Researcher: The target is a DUF5082 domain-containing protein: MQRDRSADQRLELNRLISYKENQLDEFSQEKKNIQRQIEAYQNQMNHLFREEEETYYQAEQGGQKLGWSAETFREVRREIQNVSERQLGQLEQDYRNESNRIQEEIEMTHQERNQLPWD

The starting design is a 72-residue minibinder: SKSSDPREIVKMILEILRYIEELKGSGMSEEEKKSKVAEKFHSLKRKLKNPNFFTEEELEELLEFLISFVDA

The predicted pose of the binder on its target:
């Protein structure tokens, strides 16, 4: 039985395409998981700083001067939120860049397969 | 991978803010206070128990932000 060499090459390219499509799906899921982690961390930070702000406010009502203000807590929370927003932006950019690279590889693999001779 | 516990970062930030207030009564120059704050921050950073959700670059940015309170 004679093997069709173009048939073997087409099969290998189809396997490569499937592999790269799985990588793209896995990358998309990882991006979503990391995004959820960033958002959860930001929410936890906001909660913890709000609790500290309340403790500071109650100490001030009792006549203690702690040396920092409620505005200090809000400035720190804003900076943490700014860091988180930059993390989300960088994640989106990294995902877009890598997704585009993988999609380009898939397209090139399709083109290589489509150029194979038929016998 | 595991994210770090945000309580460790909150504790670090609060310790730095408290330390800045202590230094304001010290008579040191602003440059000396900022150097002391940076030293304290890096000491606390090395003691973090879990992988930190902040990168090294982000922690340095946080330090620069906290140092701004030295002359506030």
């Amino acid at each position: 039985m004679q093997r069709d060499r173009s048939a073997d090459q087409r099969l290998e390219l189809n396997r490569l395409i499937s592999y790269k499509e799985n990588q793209l799906d896995e990358f998309s899921q990882e991006k979503k998981n990391i995004q959820r982690q960033i958002e959860a961390y930001q929410n936890q930070m906001n909660h913890l700083f709000r609790e500290e702000e309340e403790t500071y406010y109650q100490a001030e009502q009792g006549g203690q001067k702690l040396g920092w203000s409620a505005e200090t807590f809000r400035e720190v929370r804003r900076e943490i939120q700014n860091v988180s927003e930059r993390q989300l932006g960088q994640l989106e950019q990294d995902y877009r860049n890598e997704s585009n690279r993988i999609q380009e590889e898939i397209e090139m693999t399709h083109q290589e397969r489509n150029q194979l001779p038929w016998d | 991978s595991k994210s770090s516990d945000p309580r460790e970062i909150v504790k670090m930030i609060l310790e730095i803010l408290r330390y800045i207030e202590e230094l304001k009564g010290s008579g040191m120059s602003e440059e000396e206070k900022k150097s002391k704050v940076a030293e304290k921050f890096h000491s606390l950073k090395r003691k973090l128990k879990n992988p930190n959700f902040f990168t090294e670059e982000e922690l340095e940015e946080l330090l620069e932000f906290l140092i701004s309170f030295v002359d506030a």

How does it sit?

Modeller: Its first and third helices lie against a mostly helical surface. On helix 1, binder V10, I13 and L14 cover a patch around target F49 and F73. On helix 3, binder F53, F54 and E58 reach target I38, Y41 and V83. All structures and binding effects here are computed, not measured.

Researcher: The first candidate is V10L, where valine touches target M45, L48 and F49. Is complex formation favoured or disfavoured?

Modeller: Favoured, in the prediction, so this becomes the template, the design that changes are made on and compared with. Leucine keeps target L48 and F49 but leaves M45. Its extra length may fit this hydrophobic patch better.

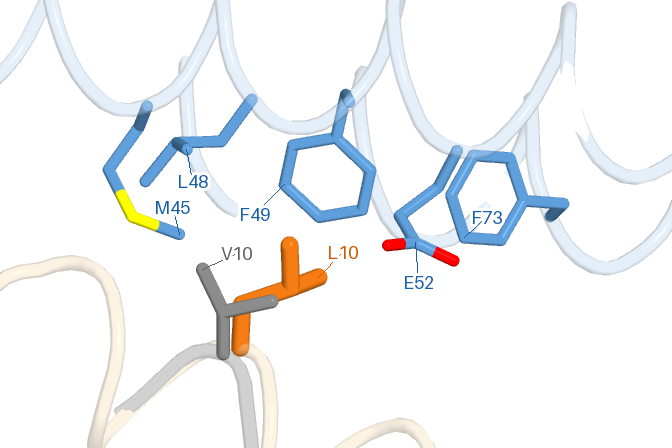
V10L near target M45, L48, F49 and F73, with the old side chain gray, the new one orange and target residues blue. Dashes in these pictures mark polar contacts in a single prediction; the description keeps to bonds found in a majority of the models.

Researcher: Next come P6A, T55I and E58L. Proline touches target Y41, Q44 and M45, threonine has no steady partner, and glutamate meets target V83 and hydrogen-bonds to Q87. Would I regret ordering this?

Modeller: No, predicted binding improves, and all three join the template. Alanine only grazes the target, while binder I55 meets target Y41 and binder L58 meets target Y41, I80 and V83. Covering that surface with nonpolar side chains plausibly helps, though no change can be credited alone.

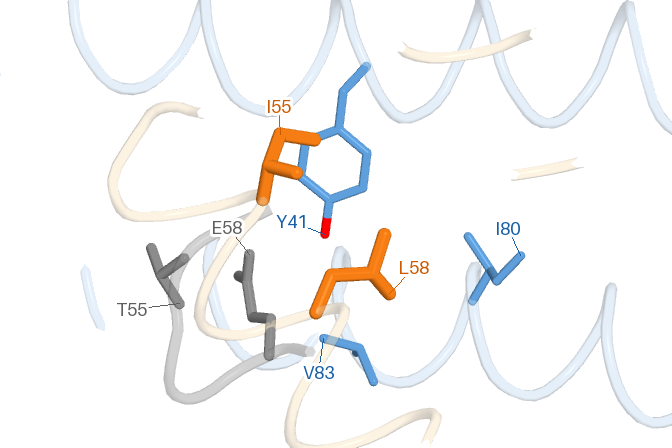
E58L and T55I by target Y41, I80 and V83, with the old binder overlaid on the new pose.

Researcher: Take S3M, I13F and F54V. Serine grazes target Q44 and L48, isoleucine touches F49 and V76, and phenylalanine meets I34, I38 and Q87. Are they likely to hurt the interaction?

Modeller: Yes, they are predicted to hurt it. Methionine settles against target Q44 and L48, the new phenylalanine trades V76 for I80, and valine gains Y41 but loses I34. Crowding at binder position 13 or lost reach at 54 could be responsible.

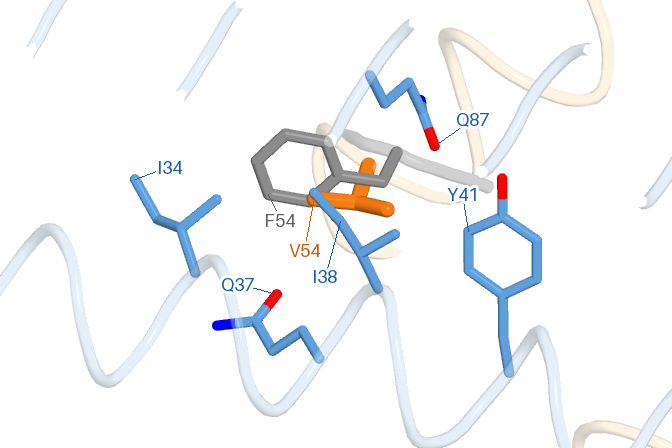
F54V among target I34, Q37, I38, Y41 and Q87.

Researcher: Suppose someone swaps in S3E and S35A. The first serine skims target Q44 and L48; the second, on helix 2, has no steady target contact. An upgrade?

Modeller: More of a wash, as modelled, so the template stays. Glutamate just brushes target Q44 and alanine finds no partner, suggesting both positions are peripheral.

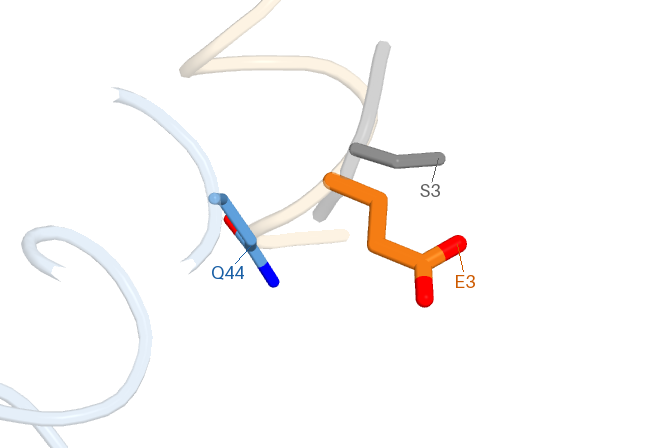
S3E beside target Q44.

Researcher: Binder L62, on helix 3, rests against target I80. Assess whether L62H gains or loses affinity.

Modeller: It is expected to lose a great deal. Histidine touches target I80 and V83 and hydrogen-bonds to Y41, but that bond probably cannot repay burying a polar ring among hydrophobic residues.

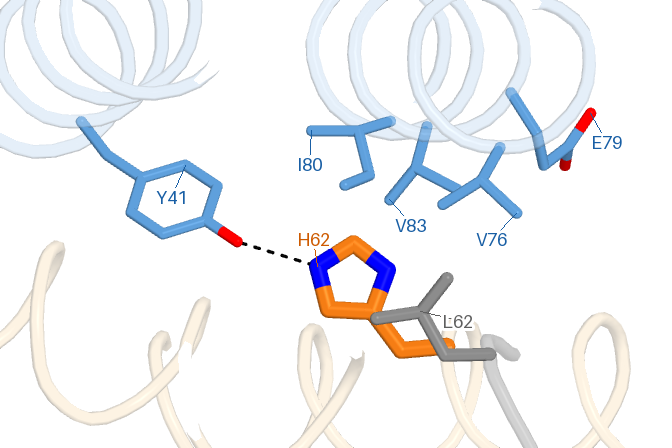
L62H with target Y41, V76, E79, I80 and V83.

Researcher: Binder E57 hydrogen-bonds to target Q87, and binder L58 covers target Y41, I80 and V83. Do E57P and L58F together weaken or strengthen the grip?

Modeller: They weaken the predicted grip. Phenylalanine keeps leucine's partners, but proline loses the hydrogen bond. That loss, proline's backbone constraints or the bulkier ring might each contribute.

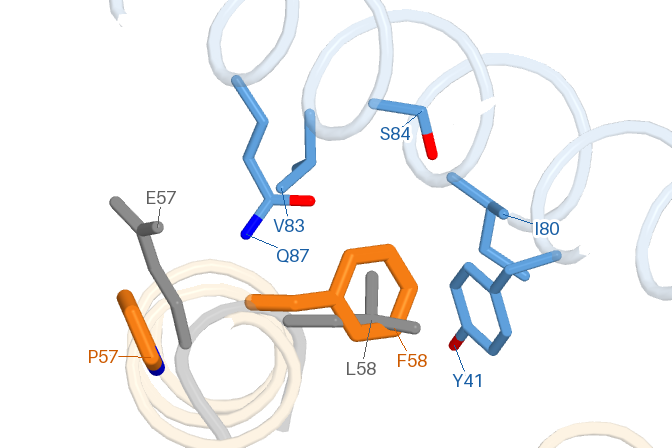
L58F and E57P near target Y41, I80, V83 and Q87.

Researcher: Now L14V, L17I and L58I. These leucines touch, respectively, target E52, W68 and F73; W68, T72 and V76; and Y41, I80 and V83. Is the complex favoured or disfavoured?

Modeller: Strongly disfavoured, by computation. Binder V14 loses target W68, binder I17 exchanges target T72 and V76 for F73, and binder I58 leaves target Y41 and I80 while gaining S84. All three replacements branch next to the backbone, which may spoil the fit.

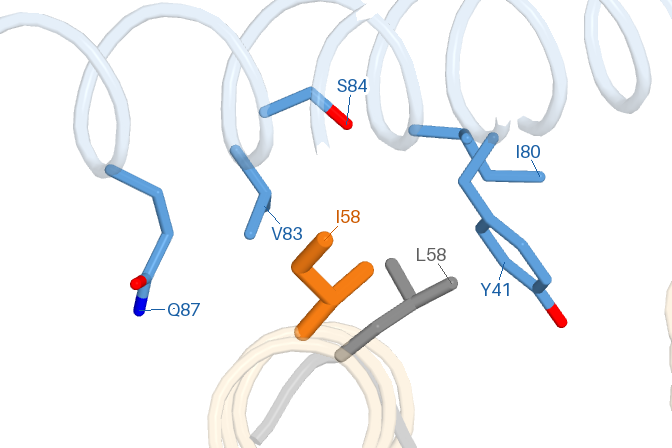
L58I beside target Y41, I80, V83 and S84.

Researcher: Binder I13 lies against target F49 and V76. Is I13E something I'd regret ordering?

Modeller: Probably; predicted binding gets much worse. Glutamate keeps target V76 but loses F49. The likely cost is taking a charge out of water into a nonpolar site.

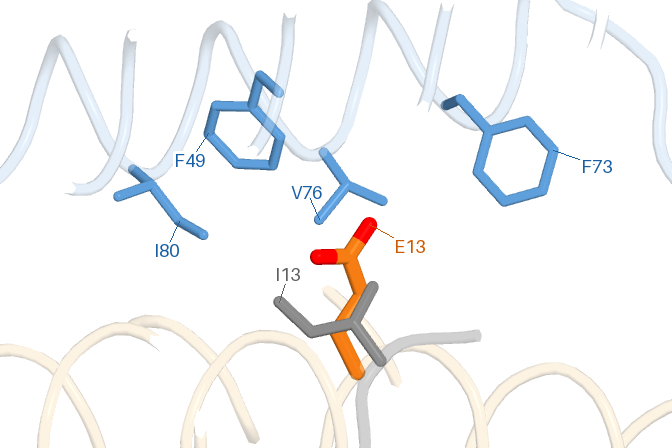
I13E among target F49, F73, V76 and I80.

Researcher: Consider F54L and F69N, both on helix 3. The first ring touches target I34, I38 and Q87, the second T72 and E75. Will the pair hurt the interaction?

Modeller: No, it is predicted to help, and both enter the template. Leucine meets target I34, Q37 and I38, keeping the backbone hydrogen bond to Q87, while asparagine hardly reaches E75. Leucine may fit better and the second ring may be dispensable, but their effects aren't separated.

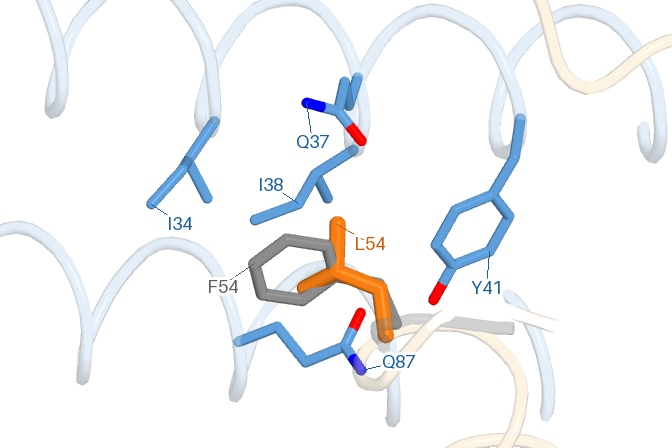
F54L with target I34, Q37, I38, Y41 and Q87.

Researcher: Suppose we take R18D, E61A and L62F. Arginine touches target G67 and W68; glutamate touches V83 and salt-bridges to R86, near the like-charged E79; leucine meets E79 and I80. An upgrade?

Modeller: No, a large predicted downgrade. Aspartate hydrogen-bonds to target W68 and phenylalanine adds V76, while alanine removes both the repulsion and the salt bridge. Losing that bridge or crowding binder position 62 may outweigh the gains.

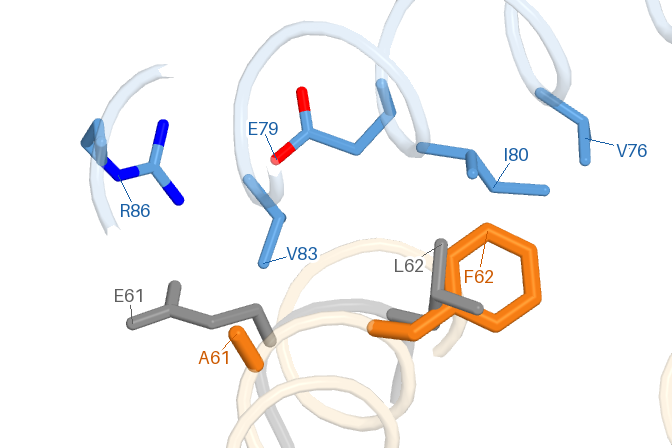
L62F and E61A near target V76, E79, I80, V83 and R86.

Researcher: Binder L14 contacts target E52, W68 and F73. Does L14F gain or lose affinity?

Modeller: It is expected to lose affinity. The ring keeps those partners, but binder L10 and L17 lose target F73, and binder I13 loses target F49. Extra bulk seems to displace its neighbours.

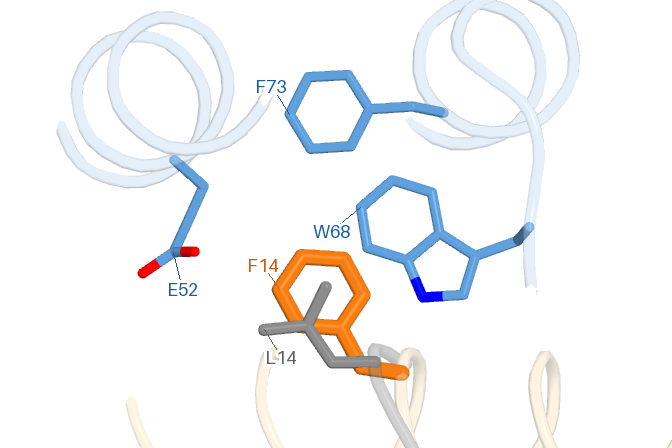
L14F against target E52, W68 and F73.

Researcher: Binder R18, on helix 1, lies against the target loop at G67 and W68. Does R18I weaken or strengthen the grip?

Modeller: Neither; the modelled grip is essentially unchanged, and the template keeps arginine. Isoleucine still touches target W68, so the positive charge appears unnecessary.

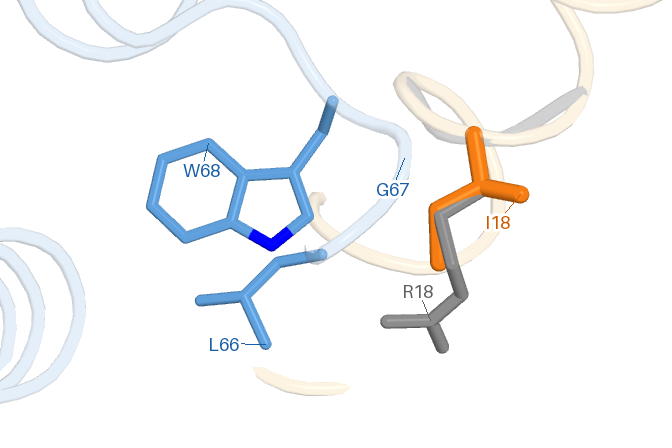
R18I beside target L66, G67 and W68.

Researcher: What about K2T, L54I and L58Y? Lysine grazes target Q44, the first leucine meets I34, Q37 and I38, and the second Y41, I80 and V83. Is binding favoured or disfavoured?

Modeller: Disfavoured, in the prediction. Threonine reaches target Y41, isoleucine trades I34 for Y41, and tyrosine adds a hydrogen bond to S84. Binder N52 loses its hydrogen bond to target Q37, so the new shapes may disturb the surrounding fit.

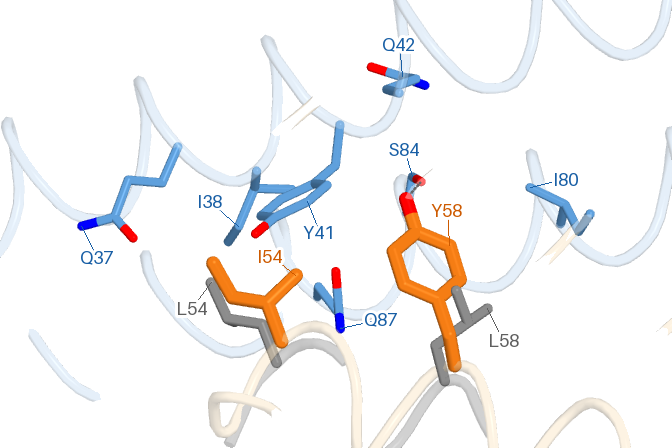
L58Y and L54I near target Q37, I38, Y41, I80 and S84.

Researcher: L54K alone replaces that leucine on target I34, Q37 and I38. Would I regret it?

Modeller: Probably; computed binding worsens. Lysine keeps target I34, I38 and the backbone bond, but leans on Q87 instead of Q37. Its charge may be unwelcome beside the isoleucines.

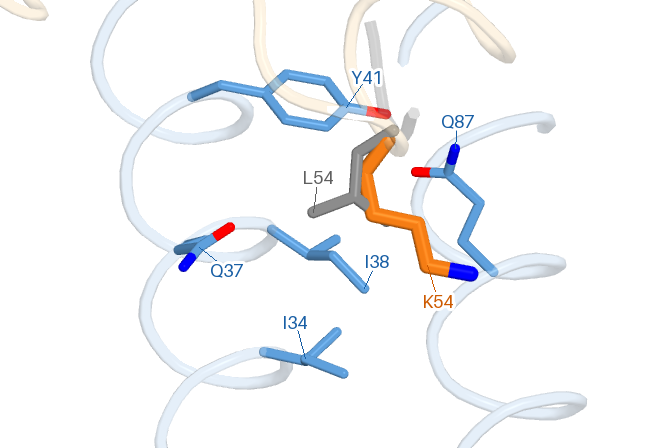
L54K among target I34, Q37, I38, Y41 and Q87.

Researcher: Binder K2, in a loop, only skims target Q44. Is K2D likely to hurt?

Modeller: No, the predicted interaction stays about the same, and the template stands. Aspartate also skims target Q44, so charge probably matters little at this edge.

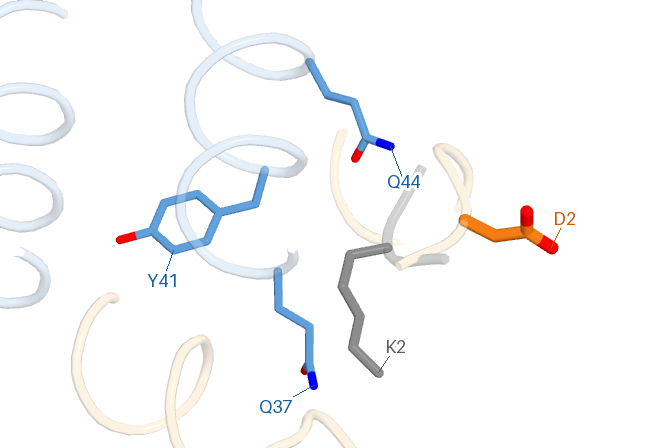
K2D near target Q37, Y41 and Q44.

Researcher: Suppose someone combines K2A, E21D and L62K. Lysine brushes target Q44, glutamate on helix 1 touches target W68, and leucine meets E79 and I80. Would that be an upgrade?

Modeller: No, a severe predicted downgrade. No reliable arrangement of the complex emerges, so contacts cannot explain it. A charge beside target I80 is one suspect, though the other changes may contribute.

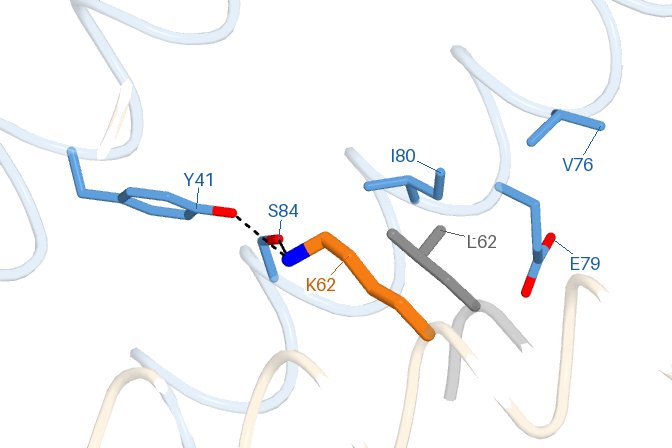
L62K with target Y41, V76, E79, I80 and S84.

Researcher: Which design comes out best overall?

Modeller: The template carrying P6A, V10L, F54L, T55I, E58L and F69N, predicted to bind far better than the start, with a confidently modelled interface: SKSSDAREILKMILEILRYIEELKGSGMSEEEKKSKVAEKFHSLKRKLKNPNFLIEELLEELLEFLISNVDA

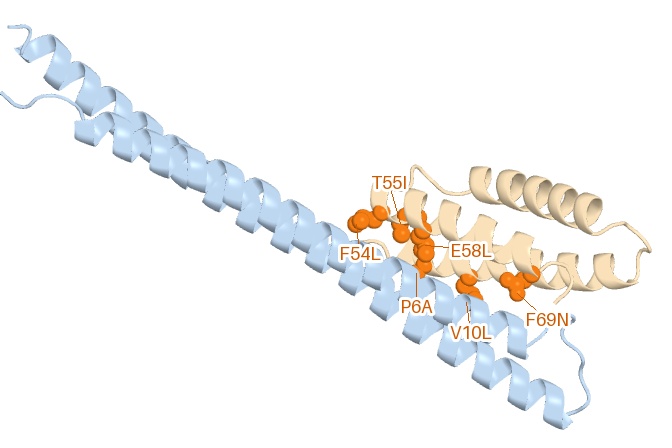
The whole final complex, target pale blue and binder pale orange, with side chains that differ from the start as orange spheres.

Researcher: What does this target want from a binder?

Modeller: The predictions favour medium-sized hydrophobic side chains on two helices. On helix 1, binder L10, I13, L14 and L17 cover target F49, W68, F73 and V76. On helix 3, binder L54 meets target I34 and I38, while binder I55, L58 and L62 cover target Y41, I80 and V83, and binder F65 rests on target V76. Hydrogen bonds to target Q37 and Q87 and a salt bridge to R86 border this core.

They disfavour glutamate at binder position 13, lysine at 54, histidine at 62 and phenylalanine at 14. Aromatics or isoleucine at 58, and valine or isoleucine at 54, also fare poorly, though these appear only alongside other changes. Positions 2, 3, 18 and 35 tolerate some variation. In the core, the predictions favour a snug nonpolar fit over extra bulk or an added hydrogen bond.